A minibinder against an MmcQ/YjbR family protein

The surface covered by this binder was a stretch of strands and loops, with a pair of lysines in one region, a histidine-bearing loop in another, and a tyrosine-rich loop in a third. It belonged to the target, an MmcQ/YjbR family DNA-binding protein from Opitutaceae. The 94-residue minibinder met it with a helix, three strands and their loops.

Target sequence: MAATLTLVRRLALALPEVTERLCHGTPTFYVRKKLMLRMWEDGETLVCKLPMELRDTLIDEAPDVFSTTDHYRDYPTVLINLNAVSPSVLATRITAAWREVAPAKLVAQHPTLST

Starting binder: DEEEEEIEEELEELWDDGYELIEALMGDSKDFNLDVFVHRNKFYIKVDVPDKYLKSAYRLFLRYLRENGLEDKVKVRVYSFDGRRKEEEEEENQ

The two are predicted to dock like this:
């Protein structure tokens, strides 16, 4: 549990202007006050921002890693199962969440992170 | 491209306004989430708050939409952390 959150923290806090605070009791990560990642209370599920059109592809390709619920269906997020996701896929998704949420000017200042 | 940039600017304005509103409502408490996005050609404001703020946050954002002429363009959805309850408009023009 702590080791999995430790990896999320390491990956997220390495990104430009990302901060962490508790939001209603769970670790939540922001770039310039905008939510990009949120832990569920179970400590095993990460809510991760992404373009809604990409979500269905991810779920189809790796349903043991990516999911959603009816509650989140119309919200631009995917649920990531931290017990199943590889570190490289997690890093890719966290960086992409930052790229999706961060202001375009900030993203432009870090072209190596746009992949 | 220019349309996408205009949408992004509108999203930022809604977010900035919404953040200011929710901060004024909740004072020192940061126990909320605010997000703004586009879905099916409509703008959404999504707010997560503790249950005790659910109705007041909903009324606050609905008033904001009315005062700015945004009721036809923007939907507000307010969710409670505590019970996963929500408040949303039953009619688009109210």
């Amino acid at each position: 549990m702590a080791a999995t959150l430790t990896l999320v923290r390491r990956l997220a806090l390495a990104l430009p202007e990302v901060t962490e605070r508790l939001c209603h009791g769970t670790p939540t990560f922001y770039v310039r006050k905008k939510l990009m990642l949120r832990m569920w209370e179970d400590g095993e599920t990460l809510v991760c921002k992404l373009p809604m059109e990409l979500r269905d592809t991810l779920i189809d390709e790796a349903p043991d890693v990516f999911s959603t619920t009816d509650h989140y269906r119309d919200y631009p997020t995917v649920l990531i199962n931290l017990n199943a996701v590889s570190p490289s896929v997690l890093a890719t998704r966290i960086t992409a969440a930052w790229r999706e949420v961060a202001p375009a000017k900030l993203v432009a200042q870090h072209p190596t992170l746009s992949t | 491209d220019e349309e996408e940039e205009e949408i992004e600017e509108e999203l930022e304005e809604l977010w900035d306004d919404g953040y200011e509103l929710i901060e004024a409502l909740m004072g020192d408490s940061k126990d909320f989430n605010l997000d703004v996005f586009v879905h099916r050609n409509k703008f959404y404001i999504k707010v997560d708050v503790p249950d005790k703020y659910l109705k007041s946050a909903y009324r606050l954002f609905l008033r904001y939409l009315r005062e700015n002429g945004l009721e036809d363009k923007v939907k507000v959805r307010v969710y409670s952390f505590d019970g996963r309850r929500k408040e949303e408009e039953e009619e688009e023009n109210q």

Nothing here was measured, and every structure and outcome is a prediction. Each step made one or more mutations in the incumbent, the best binder up to that point.

Step 1 set H39Y against the starting design, and predicted binding was about equivalent. On the binder's first strand, tyrosine did what histidine had done, resting against target M52 and D74 and hydrogen-bonding to the latter. Either polar ring seemed to serve, and the histidine stayed.

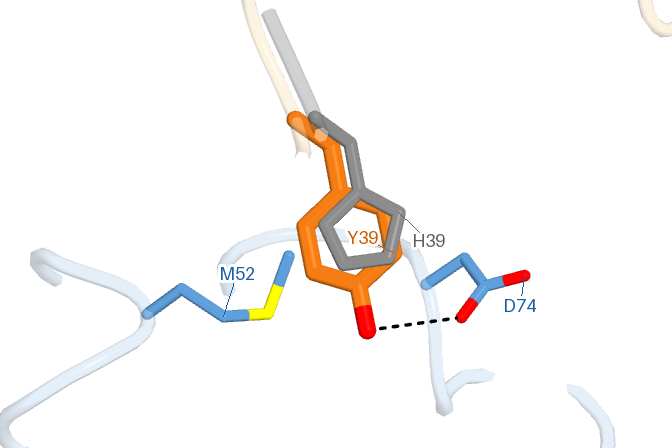
H39Y beside target M52 and D74, with the old side chain in gray, the new one in orange and target residues in blue. Only one of the repeated predictions is pictured each time, with dashes for its possible hydrogen bonds; the text follows the consensus of the predictions, so the two can differ.

When the binder carried F81N, in step 2, its predicted affinity fell. The loop phenylalanine had lain across target C23, H24 and R38, whereas asparagine reached only H24, and the binder shifted. A small amide was probably a poor substitute for that broad ring.

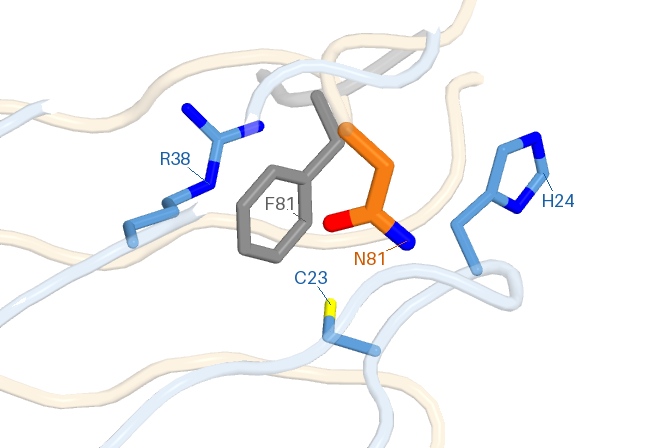
F81N with target C23, H24 and R38.

Following W15M in step 3, the target was predicted to be bound about as well as by the incumbent. The helix tryptophan had touched target K33 and K34. Methionine kept only K34, but binder Y19 gained a hydrogen bond to the backbone of target K33, among other rearrangements that may have compensated. The mutation was not kept.

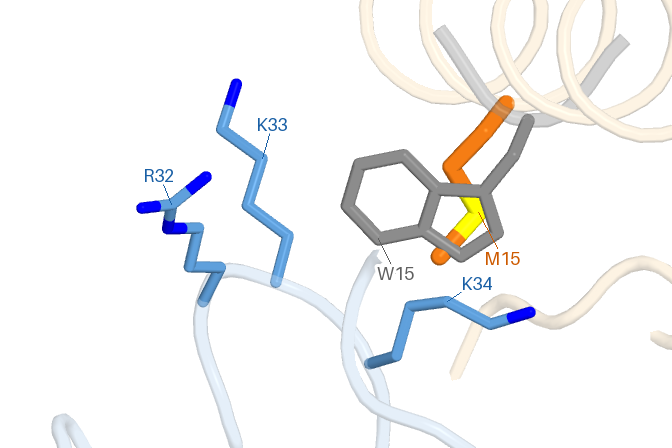
W15M with target R32, K33 and K34.

In step 4, Y19L, D35E and K46L pushed predicted binding sharply downward. On the helix, L19 lost the tyrosine's contact with target K33. On the strands, E35 kept the salt bridge to target K49 but lost the hydrogen bond to Y75, which binder L46 still touched. The binder also moved, and no single mutation could be blamed.

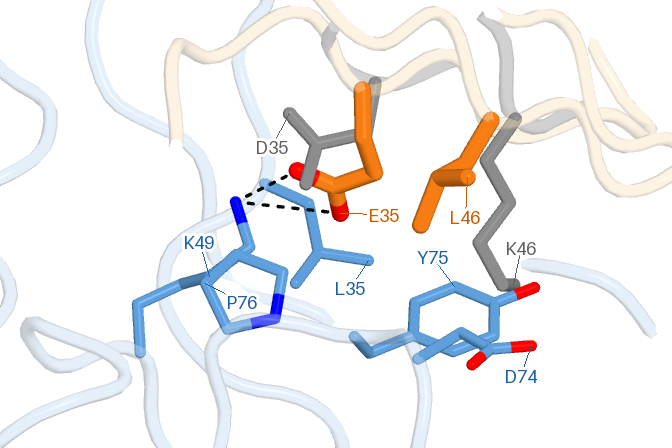
D35E and K46L with target L35, K49, D74, Y75 and P76.

Step 5 compared E12D, K30E and D31S with the incumbent, and the prediction was worse. The shorter helix acid still paired with target K34. In the loop, however, E30 lost the backbone hydrogen bond to target R21, and S31 lost both hydrogen bonds to target H24. A loosened loop was a plausible cause, although the whole pose shifted too.

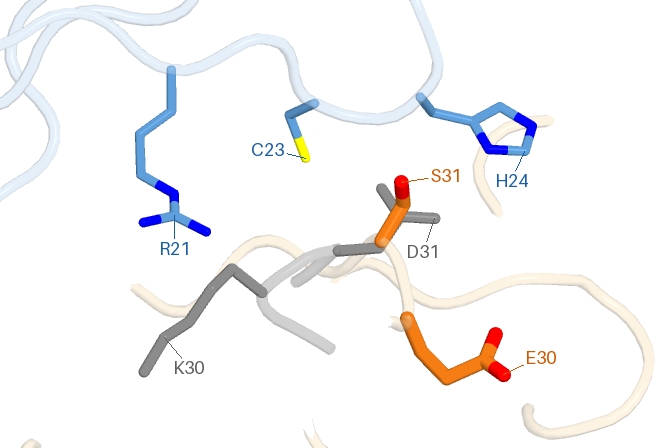
D31S and K30E with target R21, C23 and H24.

With K46E, F81D and D82E in step 6, computed affinity fell. Binder E46 still leaned on target Y75. D81 formed a salt bridge with target R38 but gave up C23 and H24, while binder E82 touched H24 without the former hydrogen bond. In the shifted pose, the new charge pair apparently did not repay the losses.

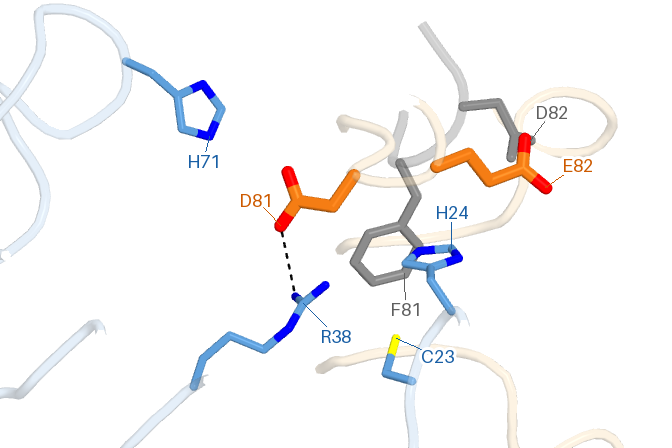
F81D and D82E with target C23, H24, R38 and H71.

After E12Q, Y19L and D35V in step 7, the target was expected to be bound far more weakly than by the incumbent. The variant could not be placed reliably, so its contacts were unknown. It lacked the acids that had paired with target K34 and K49 and the ring that had met K33, any of which might have mattered.

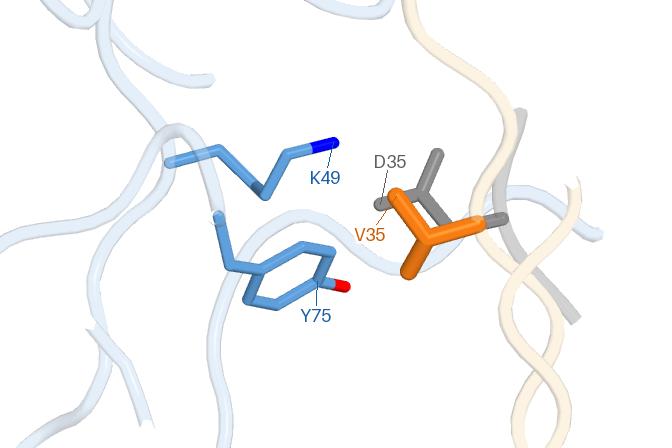
D35V with target K49 and Y75, the variant superposed on the earlier design's pose.

In step 8, W15F moved predicted binding upward and gave a new incumbent. Phenylalanine lay against target K33 and K34 just as tryptophan had. Elsewhere, binder R77 gained a hydrogen bond to the backbone of target D74, and binder N33 lost one to target Y30. These contacts did not clearly explain the gain.

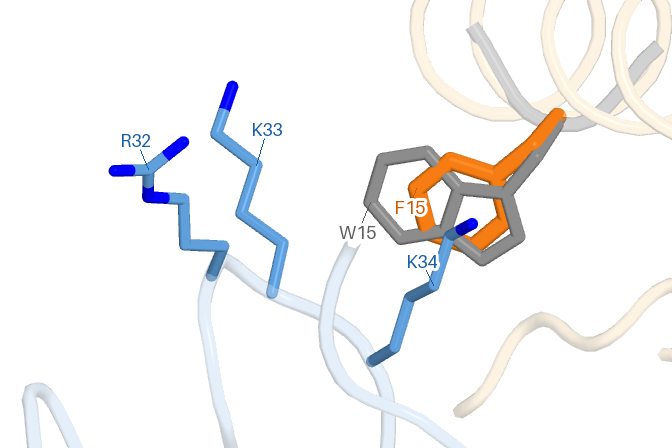
W15F with target R32, K33 and K34.

Step 9 set K30L against this incumbent, and the two were predicted to be roughly equivalent. The hydrogen bond to target R21 came from the binder's backbone and survived the swap. Leucine added packing against R21 without evident benefit, and the lysine stayed.

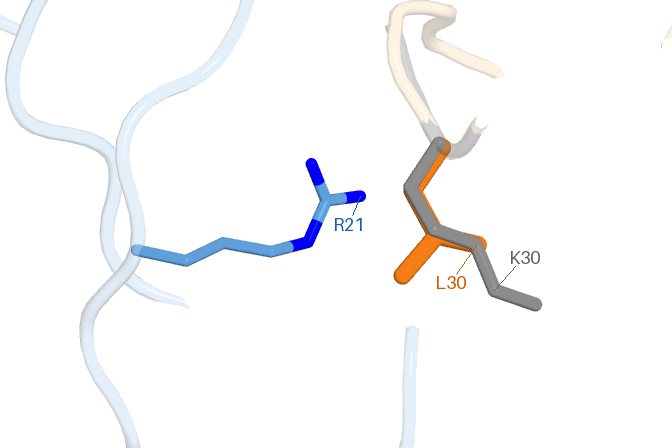
K30L with target R21.

When the binder carried H39F, N41G and D82S, in step 10, its modelled affinity dropped. F39 sat against target M52 and D74, and loop position 41 made no lasting contact before or after. S82 lost the aspartate's hydrogen bond to target H24, and the binder shifted. That lost bond or the flexibility of glycine could have contributed.

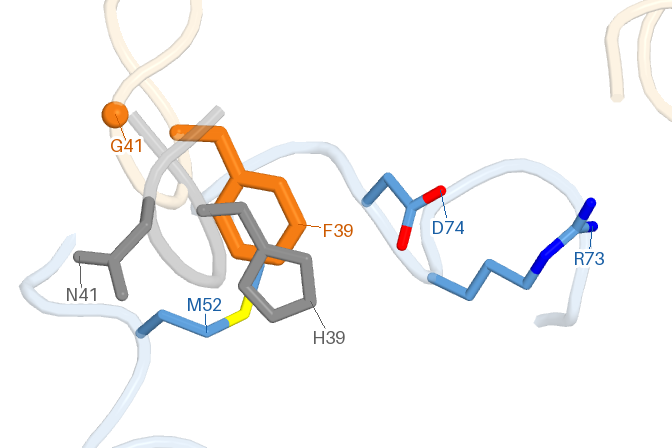
H39F and N41G with target M52, R73 and D74.

Following F15N in step 11, the target was predicted to be held about as well as before. Asparagine only grazed target K33 and K34, but new hydrogen bonds joined binder Y19 to the K33 backbone and the binder's F32 backbone to target R21. A ring at position 15 thus seemed dispensable, though the incumbent stood.

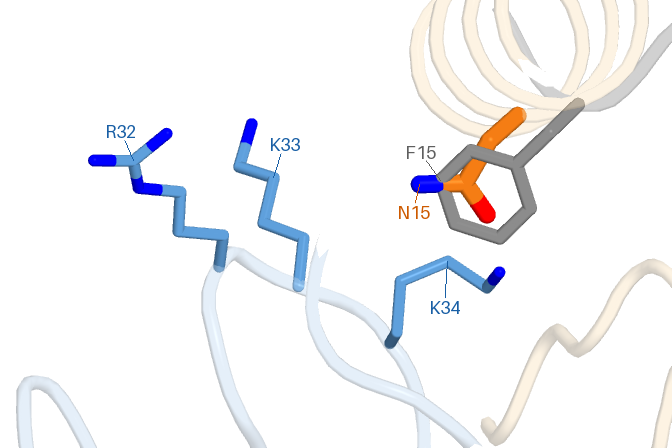
F15N with target R32, K33 and K34.

F15L, in step 12, basically left predicted binding where it was. Leucine covered target K33 and K34 as phenylalanine had, presumably because the hydrocarbon stems of lysines accept aliphatic and aromatic partners alike. F15 was retained.

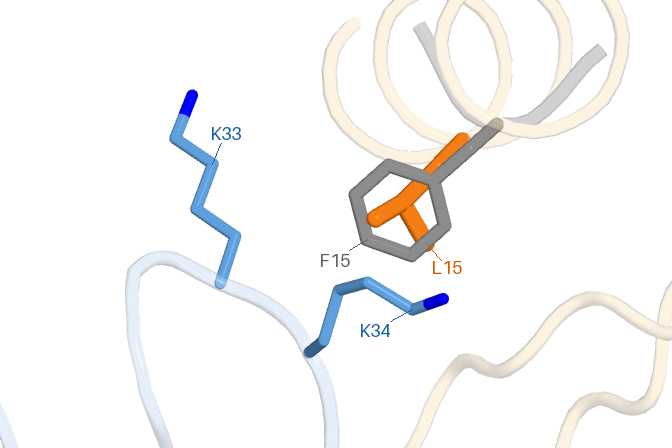
F15L with target K33 and K34.

Step 13 compared F37Y, K46R and R84E with the incumbent, and the prediction was better. On the strands, Y37 kept the packing against target Y75 and P76, left M52, and hydrogen-bonded to the D74 backbone. Binder R46 stayed on target Y75 and added hydrogen bonds to H71.

In the binder's loop, R84 had lacked a stable partner, whereas E84 formed a salt bridge with target R38, hydrogen-bonded to Y72 and touched W40. An acid probably suited the neighbourhood of R38 better than another arginine, but the credit could not be divided. All three mutations were carried forward.

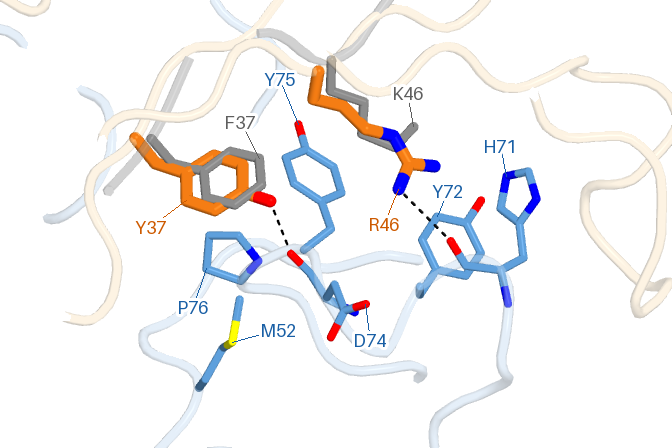
F37Y and K46R with target M52, H71, Y72, D74, Y75 and P76.

With P50Y, R77Y and E84Y in step 14, expected affinity fell. Binder Y50 touched target H24 as proline had. Y77, on the third strand, lost the salt bridge to target D74, and Y84 gave up target R38, W40 and Y72 for a glancing contact with H71. Removing two charge pairs was the likely cost.

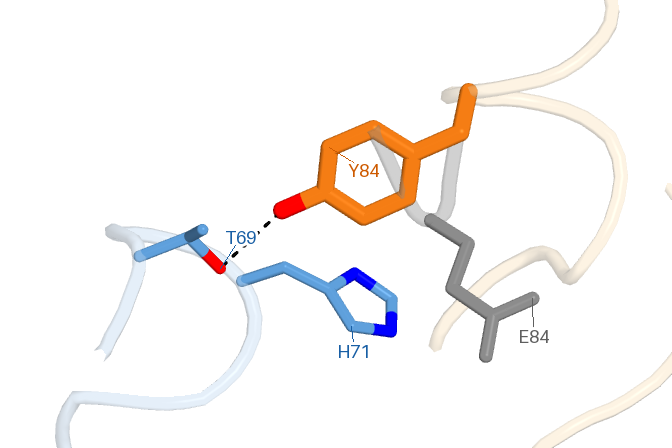
E84Y with target T69 and H71, the old binder superposed on the new pose.

After K30L, D48Y and Y79F in step 15, the target was predicted to be bound better than by the incumbent, and all three were kept. On the second strand, D48 had scarcely reached target H71, but Y48 packed against it and formed a hydrogen bond. Binder F79 preserved its own contact with H71, and L30 again lay against target R21. Since K30L alone had been neutral, Y48 was an attractive explanation, though it was never tested separately.

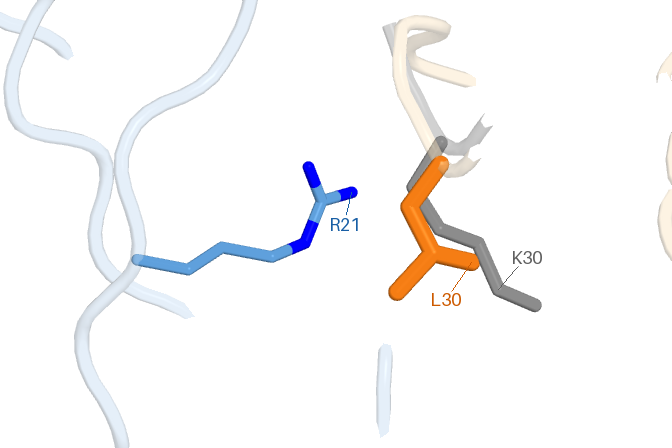
K30L with target R21.

In step 16, E10L, D16E and H39Y pushed computed binding downward. L10 stayed clear of the target, and Y39 kept the contacts with target M52 and D74. E16 gained a salt bridge to target K33, but the helix lost the contacts of E12 and F15 with target K34 and of Y19 with K33. As H39Y had earlier been neutral, suspicion fell on the helix mutations.

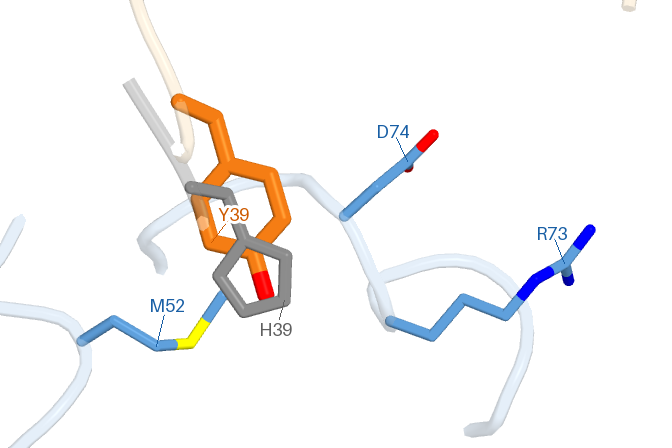
H39Y with target M52, R73 and D74.

The best design was therefore that of step 15, carrying W15F, K30L, F37Y, K46R, D48Y, Y79F and R84E. It was predicted to bind far better than the start, with a confidently modelled interface.

Final binder: DEEEEEIEEELEELFDDGYELIEALMGDSLDFNLDVYVHRNKFYIRVYVPDKYLKSAYRLFLRYLRENGLEDKVKVRVFSFDGERKEEEEEENQ

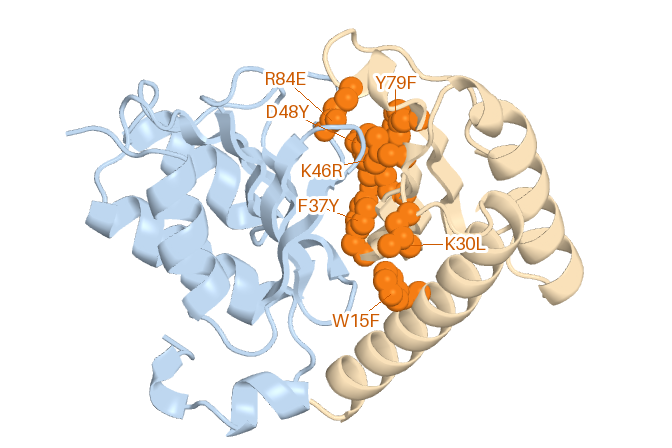
The whole final complex, with the target in pale blue, the binder in pale orange and side chains that differ from the start as orange spheres.

Overall, the predictions favored side chains that both packed and hydrogen-bonded along the target loop from H71 to P76, as binder Y37, R46 and Y48 did. They also favored complementary charges, with binder D35, R77 and E84 facing target K49, D74 and R38, respectively. Around target H24 they preferred the binder's aromatic F81 and hydrogen-bonding D31. Of these preferences, only F81 rested on a single mutation; the others were inferred from groups.

Binder position 15 tolerated varied side chains, although phenylalanine beat tryptophan, and position 39 accepted histidine or tyrosine. The predictions argued against small polar residues at 81 and against replacing Y19 and D35 together, a feature of both of the largest losses. They also disfavored variants whose helix gave up its packing on target K33 and K34, even when a new salt bridge appeared in exchange.